# A nanobody against corrinoid adenosyltransferase, substitution by substitution

Our starting design is a nanobody of 118 residues, modelled against a patch of helices and loops on a bacterial corrinoid adenosyltransferase. Every structure and binding effect here is a computed prediction, and none comes from an experiment.

Here is the target: MTDRSRIYTKLGDDGSTGLLFGGRTSKGSLVIDVVGSIDETVTALGAARAVCTDSATASIILTLQRDLFVAAADIAANPRARDKLTPRISLVTAEMVADLESTIDRLMSAKPLRPVFIVPGANQASALLDEARSTARRAERRLSAMTADQHPAINPQVRAYLNRVSDLVFVLARHAAGDDEEPASHDVVGP

And here is the starting nanobody: ELQLVESGGGLVQAGGSLTVSCAASGRTDSIYLMGWSRQAPGKERELVAVIFRWGTTAYADTVKGRFTISRDNAKNTLYLQMNSLKPEDTAMYYCAASEDGVIGQDYWGQGTQVTVSG

Folding the sequences together gives this model.
């Protein structure tokens, strides 16, 4: 029945899983897409953490991974059961957002960013962090595409949290890259 | 999509001040950073000031202490306040924006001329 349920949602014309996402209920598809993008972000962060040699950075990444599970639970929660959500376990809080902002501020104080458009890929850790940033940005964009009509119980702290996650991962990627980053080929000449 | 339009350029005496503006329209929620680049005749374009989405700023050494970048999010407008201007600051000033800081996602305006005489 489980396999038939996924196949059934393909509307009977194609047995491939690629068609499960086309033409389905838009509300369910949007939530699945956002939660899936968060899952991709967690795994991409895991890859970055696995090669990270700085223990402080690795600790920040692990905290992000755990807190992203909280965000996914918050987004996926039954709108009628939101009073059952637990802060920092299944409900994103303003403190979680403030924690990210504080971390960004501390990192920027310790090593300010340079005014340069960069090409990702200076080293393995920074490249993987930039990949994680891109998946976090996709999750953020997918959540922003949801409207109050489509998901009226969306916690505004989740939006703020995802926004801050991509900002923090950007800073982590720049710090992991050090001074070895290549400027974009059009850094001094526009298109 | 995203469009950037600069204004406020002009002629100013050395030691003077000028503010240039950049109005952003279209898809602005994907911008990771905005900034100002300049290009003097015969020179390469130089990114002189940036402001990140969360508000942090960074400056090239050549303008640090004299230029201030700021953004009005309600108006989607980027500013560059230029003080203590020198003849070396004469350039076409371009507003720039980058989505996620990745190649091929940079956007540029058409530029506004700043000329510093004396």
């Amino acid at each position: 029945m489980t396999d038939r349920s996924r196949i059934y949602t393909k509307l009977g014309d194609d047995g491939s899983t690629g068609l499960l996402f086309g033409g389905r209920t838009s509300k369910g598809s949007l939530v699945i897409d956002v939660v899936g993008s968060i899952d991709e972000t967690v795994t991409a962060l895991g890859a970055a953490r696995a090669v990270c040699t700085d223990s402080a950075t690795a600790s920040i990444i692990l905290t992000l991974q755990r807190d992203l599970f909280v965000a996914a639970a918050d987004i996926a929660a039954n709108p009628r059961a939101r009073d059952k959500l637990t802060p920092r376990i299944s409900l994103v809080t303003a403190e979680m957002v403030a924690d990210l902002e504080s971390t960004i501020d501390r990192l920027m104080s310790a090593k300010p960013l340079r005014p340069v458009f960069i090409v990702p890929g200076a080293n393995q850790a920074s490249a993987l962090l930039d990949e994680a940033r891109s998946t976090a940005r996709r999750a953020e964009r997918r959540l922003s595409a949801m409207t109050a009509d489509q998901h009226p119980a969306i916690n505004p702290q989740v939006r703020a949290y995802l926004n801050r996650v991509s900002d923090l991962v950007f800073v982590l990627a720049r710090h992991a890259a050090g001074d070895d980053e290549e400027p974009a080929s059009h850094d001094v000449v526009g298109p | 999509e995203l469009q950037l339009v600069e204004s406020g350029g002009g002629l100013v005496q050395a030691g003077g001040s000028l503010t240039v503006s950049c109005a952003a329209s279209g898809r602005t929620d994907s911008i990771y950073l905005m900034g100002w680049s300049r290009q003097a005749p015969g020179k390469e374009r130089e990114l002189v000031a940036v402001i990140f989405r969360w508000g942090t700023t960074a400056y090239a050494d050549t303008v640090k202490g004299r230029f201030t970048i700021s953004r009005d999010n309600a108006k989607n407008t980027l500013y560059l306040q230029m003080n203590s201007l020198k003849p070396e600051d004469t350039a076409m000033y371009y507003c720039a924006a980058s989505e996620d800081g990745v190649i091929g996602q940079d956007y540029w305006g058409q530029g506004t001329q700043v000329t510093v005489s004396g």

We number each chain sequentially, without an antibody numbering scheme. The nanobody meets the target's helices with Y32 from CDR1, R53 and W54 from CDR2, and D100 from CDR3. That surface mixes charged residues, including R137, E140 and D167, with nonpolar ones such as F170. Alongside it runs a target loop carrying P115 and F117, which the binder covers with residues including L33, L47, V50 and A58. The binder's framework residues E44 and R45 reach the target's tail around V188.

We compare each mutant with the baseline, meaning the best design so far.

## CDR1 and the contacts along the target loop

Let's begin in CDR2 with V50T, which is predicted to be neutral. Valine rests against the target's P115, and threonine, with nearly the same branched shape, does too. Elsewhere, the binder's R53 moves near the target's N163 and R164, and its W54 loses contact with the target's F170. The position appears to accept a hydroxyl without profiting from it, so we keep valine.

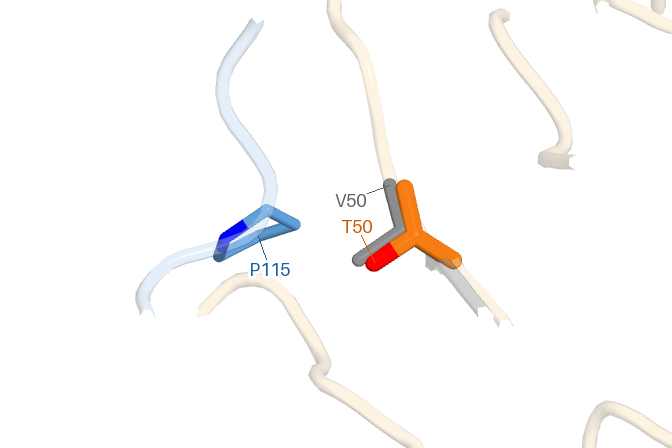
V50T beside the target's P115, with the old side chain in gray, the new one in orange and target residues in blue. Each close-up shows one of several predicted models, with close polar atoms joined by dashes; the text counts only contacts that most of the models share.

In CDR1, Y32I scores below the baseline. Tyrosine lies against the target's R137 and F170 and hydrogen bonds to the backbone of S166 and D167. The mutant cannot be placed reliably, so we have no new contacts to read. A reasonable inference is that a short, branched side chain cannot replace the reach and flat face of a ring.

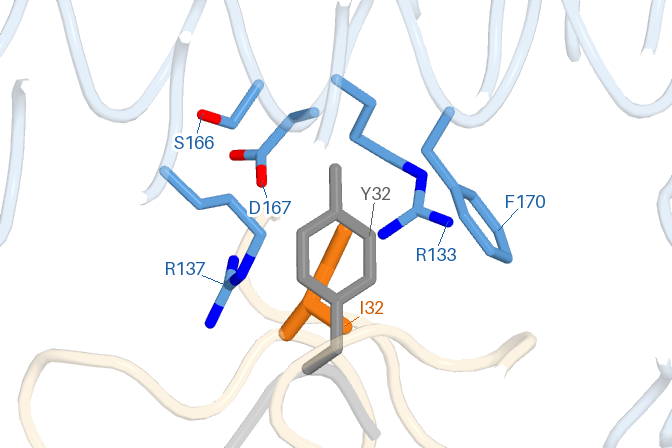
Y32I with the target's R133, R137, S166, D167 and F170.

D106M, in CDR3, leaves predicted binding about where it was. Aspartate and methionine both touch the target's F117, and the binder's W108 picks up a contact with the target's V189. You might expect a nonpolar side chain to pay off next to phenylalanine, but we see no clear advantage, and aspartate stays.

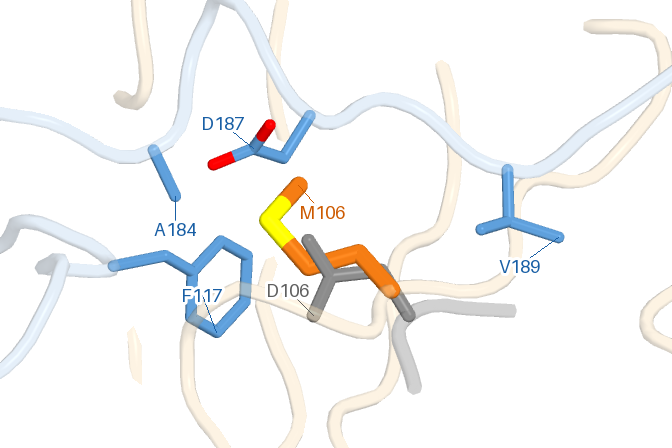
D106M near the target's F117, A184, D187 and V189.

Back in CDR1, D29N is predicted to be harmless, though no improvement. Neither side chain keeps up a contact with the target, which probably explains why removing the charge matters so little.

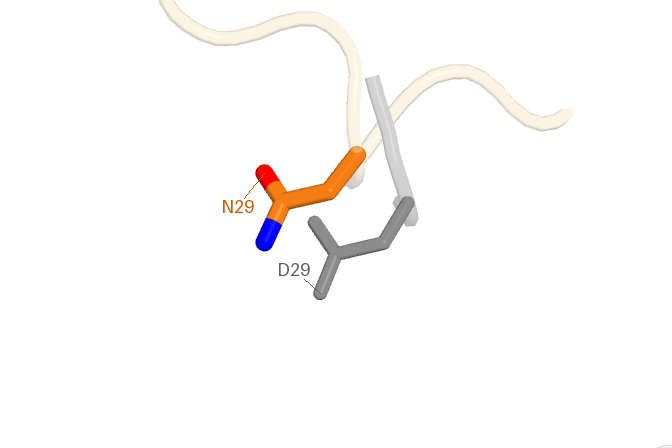
D29N, with no target residue close enough to be drawn.

The CDR2 substitution A58L gives a predicted loss. Alanine sets its methyl group against the target's P115, whereas with leucine the complex has no dependable arrangement. Both residues are nonpolar, so size is the likely issue: there may be little spare room beside this loop.

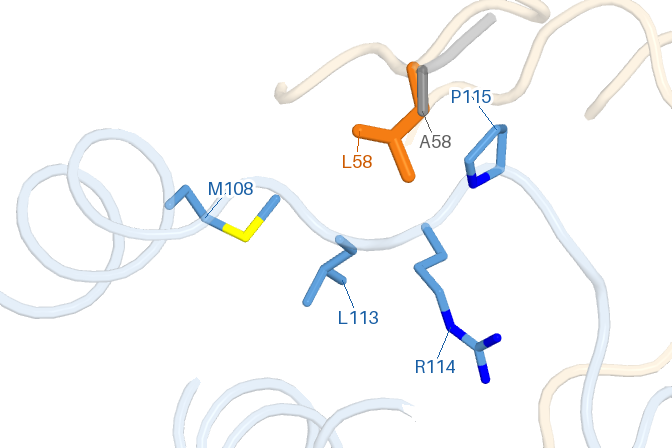
A58L with the target's M108, L113, R114 and P115.

S30D, in CDR1, scores level with the baseline. This position hydrogen bonds to the target's R137 through its own backbone, and aspartate preserves that bond. Elsewhere, the binder's W54 and D106 lose touch with the target's V171 and F117, respectively. Placing an acid near an arginine does not guarantee a salt bridge, and none appears here. We keep serine.

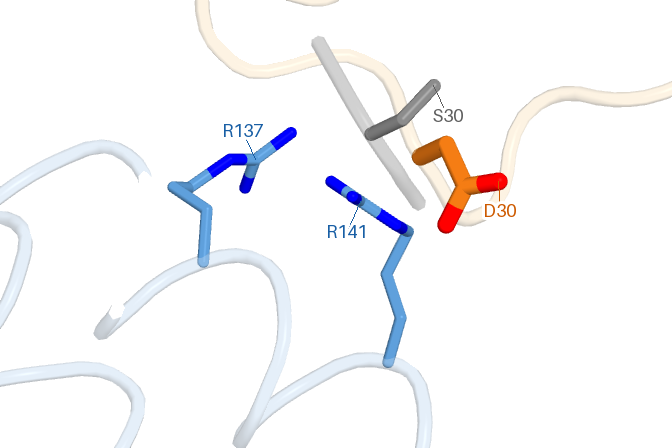
S30D beside the target's R137 and R141.

## CDR2 at the acidic patch and the loop

Now take R53Y, for which predicted binding is weaker. The binder's arginine forms salt bridges with the target's E140 and D167, and hydrogen bonds to S166 and the backbone of N163, although it also sits near the positive R137. The tyrosine mutant's placement is uncertain. Presumably an uncharged ring cannot stand in for a flexible, positive side chain that engages both acids.

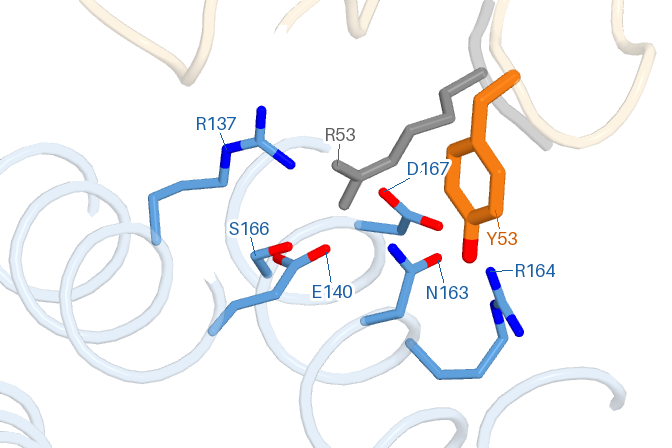
R53Y laid onto the earlier design's pose, with the target's R137, E140, N163, R164, S166 and D167.

At the same position, R53N is predicted to be deleterious. Again we have no trustworthy pose to inspect. Asparagine can make hydrogen bonds, but it is short and neutral, which suggests that polarity alone is not enough for the target's E140 and D167.

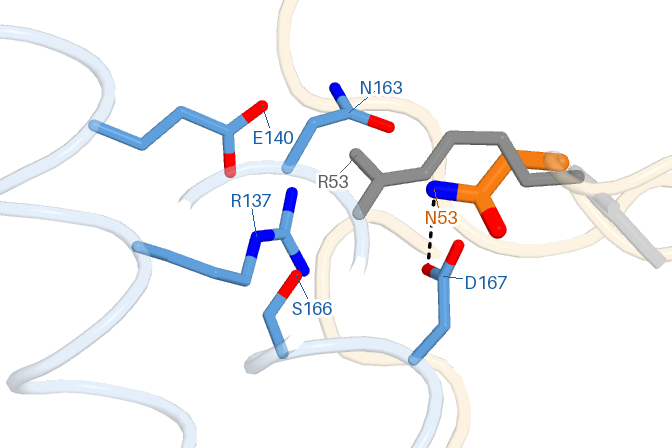
R53N with the target's R137, E140, N163, S166 and D167.

A58M scores below the baseline. Alanine's contact with the target's P115 gives way to a complex too uncertain to interpret. Methionine is more flexible than leucine, yet both bring a loss, strengthening our inference that this position needs to be small. The starting design is still the baseline.

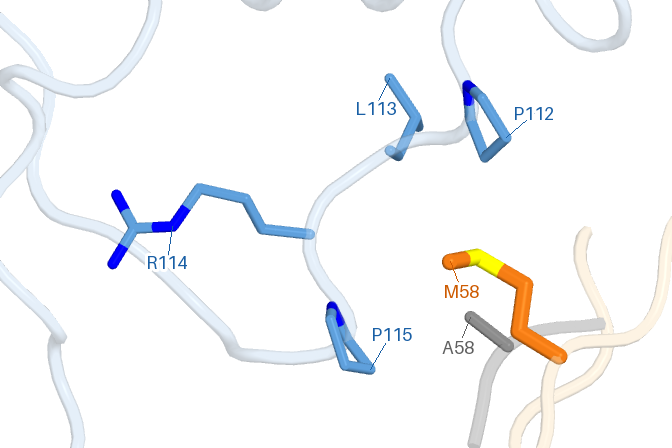
A58M along the target's P112, L113, R114 and P115.

## Around the target's F170

Y32F gives a predicted gain. Removing the hydroxyl gives up the hydrogen bonds to the target's backbone, but the ring stays against the target's R137 and F170 and now also rests on D167. Nearby, the binder's R53 settles against the target's N163, approaches R164 and loses its hydrogen bond to S166.

Why might giving up hydrogen bonds help? A hydroxyl must shed water to enter an interface, and perhaps its bonds here do not repay that cost. Together with Y32I, this points to the ring as the useful part. We carry F32 forward in the new baseline.

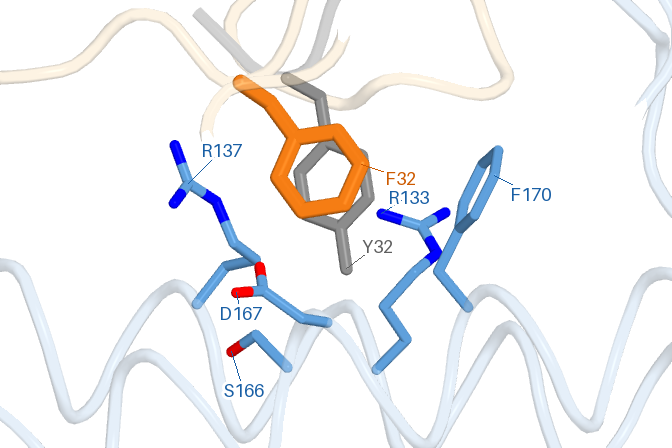
Y32F among the target's R133, R137, S166, D167 and F170.

On that background, G101I in CDR3 brings a large predicted loss. Glycine only grazes the target's F117 and F170, and the isoleucine mutant finds no convincing placement. The added bulk may collide with the target, or CDR3 may need a backbone shape that glycine adopts easily. We cannot tell which, but a residue with little contact can evidently still matter.

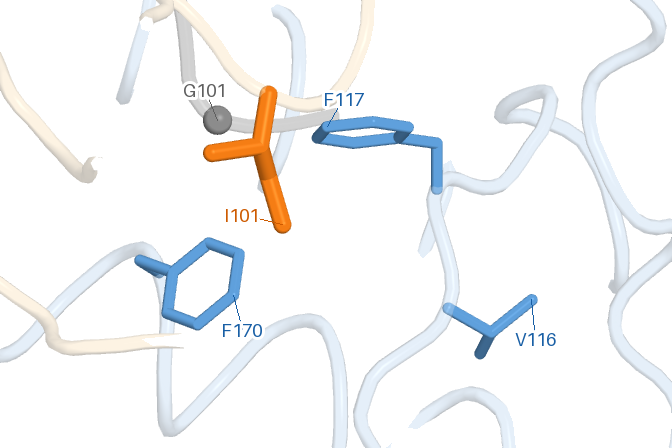
G101I near the target's V116, F117 and F170.

In CDR2, F52Y is predicted to be beneficial. Both rings lie against the target's L113 and F170, and the only other difference is that the binder's W108 loses contact with the target's H186. No hydrogen bond to the target appears for the new hydroxyl, so the contacts do not explain the gain. Y52 joins F32 in the baseline.

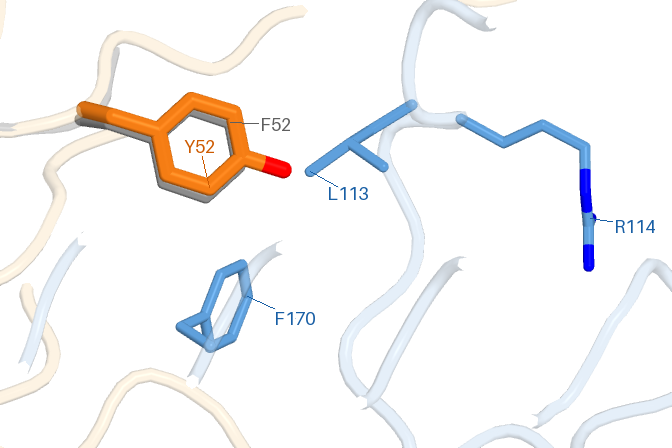
F52Y with the target's L113, R114 and F170.

Y52L then scores far below that baseline. Leucine still touches the target's L113 and F170, and the binder even adds contacts, from A58 to the target's L113 and from A96 to its F117. But touching the same neighbors need not mean fitting them equally well. The broad aromatic face shared by phenylalanine and tyrosine probably fills this space better, and we keep tyrosine.

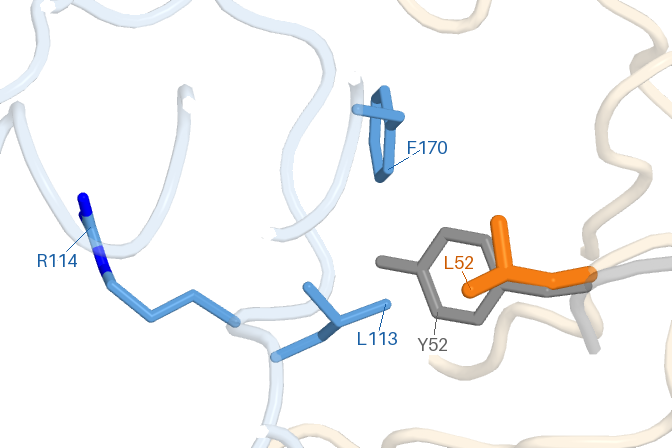
Y52L beside the target's L113, R114 and F170.

## Across the target's helices

E99D, in CDR3, is predicted to be neutral. Either acid hydrogen bonds to the target's R137 through the binder's backbone, so side chain length plausibly matters little. The binder's F32 loses its contact with that same arginine, at no apparent net cost. Glutamate remains.

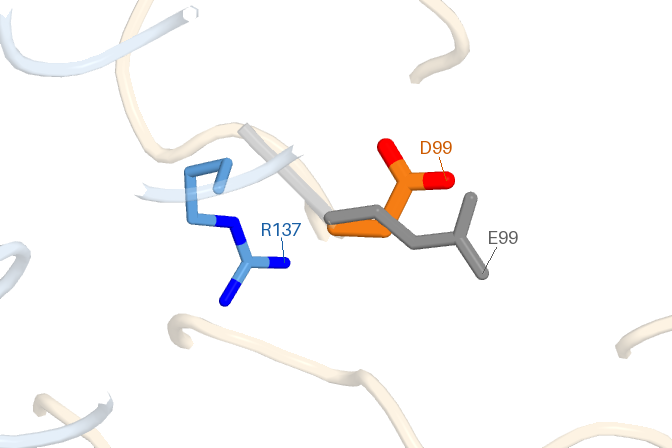
E99D next to the target's R137.

Returning to CDR2, R53H is predicted to be harmful. Histidine touches the target's D167 and hydrogen bonds to it, but arginine's salt bridges to E140 and D167 are gone, along with its contacts to N163. The binder's W54 also leaves the target's I104. New contacts do not make up the difference, although the binder's A96 meets the target's F117 and its D100 forms a salt bridge with the target's R133. As with tyrosine and asparagine, the likely shortfall is in charge and reach.

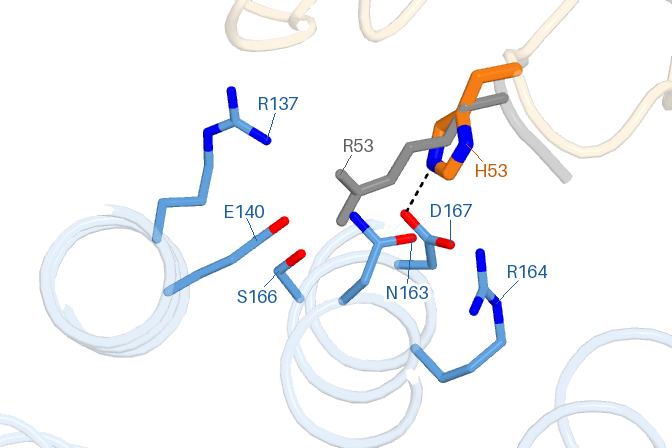
R53H among the target's R137, E140, N163, R164, S166 and D167.

With T56S, also in CDR2, predicted binding is much stronger. Threonine and serine both sit against the target's M108, so the contacts offer no explanation for so large an effect. Serine keeps the hydroxyl and drops a methyl group, which might relieve crowding or let CDR2 settle more comfortably. We carry S56 forward.

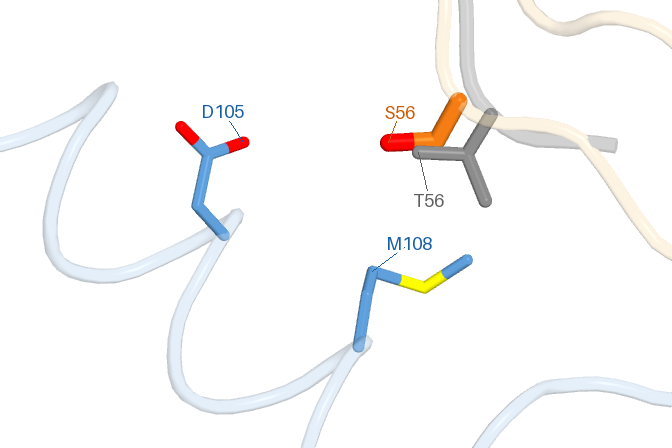
T56S with the target's D105 and M108.

## The whole interface

The best design in this series is Y32F/F52Y/T56S, which scores far above the start and has a confidently modelled interface.

Here is its sequence: ELQLVESGGGLVQAGGSLTVSCAASGRTDSIFLMGWSRQAPGKERELVAVIYRWGSTAYADTVKGRFTISRDNAKNTLYLQMNSLKPEDTAMYYCAASEDGVIGQDYWGQGTQVTVSG

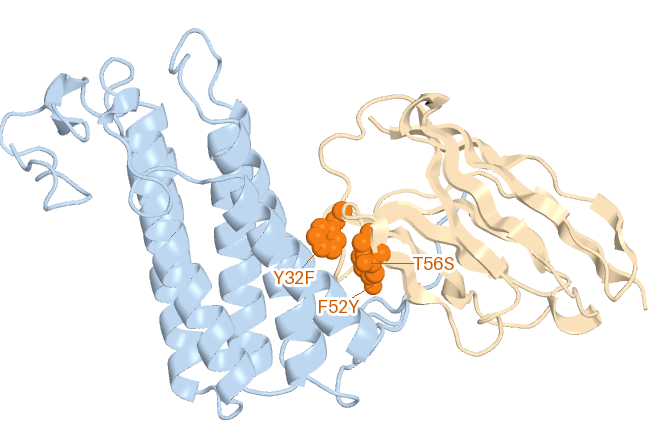
The final complex, with the target in pale blue, the binder in pale orange and the side chains that differ from the start as orange spheres.

So what does this target want from a binder? Around its F170, the predictions favor aromatic side chains: phenylalanine at binder position 32, and tyrosine at 52, which also reaches the target's M108 and L113. At the target's E140 and D167, they favor arginine at binder position 53 over every replacement tried, despite the target's own arginines nearby. Elsewhere they favor small binder residues: serine at 56, alanine at 58 and glycine at 101.

Other parts of the modelled interface go untested here. The binder's W54 covers the target's I104, F170 and V171, its L33 and L47 lie against the target's F117, and its V102 pairs backbone to backbone with the target's I118. The binder's R45 and W108 meet the target's tail at V188.

The substitutions tried at binder positions 29, 30, 50, 99 and 106 make little predicted difference. What the predictions advise against is trading the rings at 32 and 52 for branched aliphatic side chains, giving up the long, positive side chain at 53, or adding bulk at 58 and 101.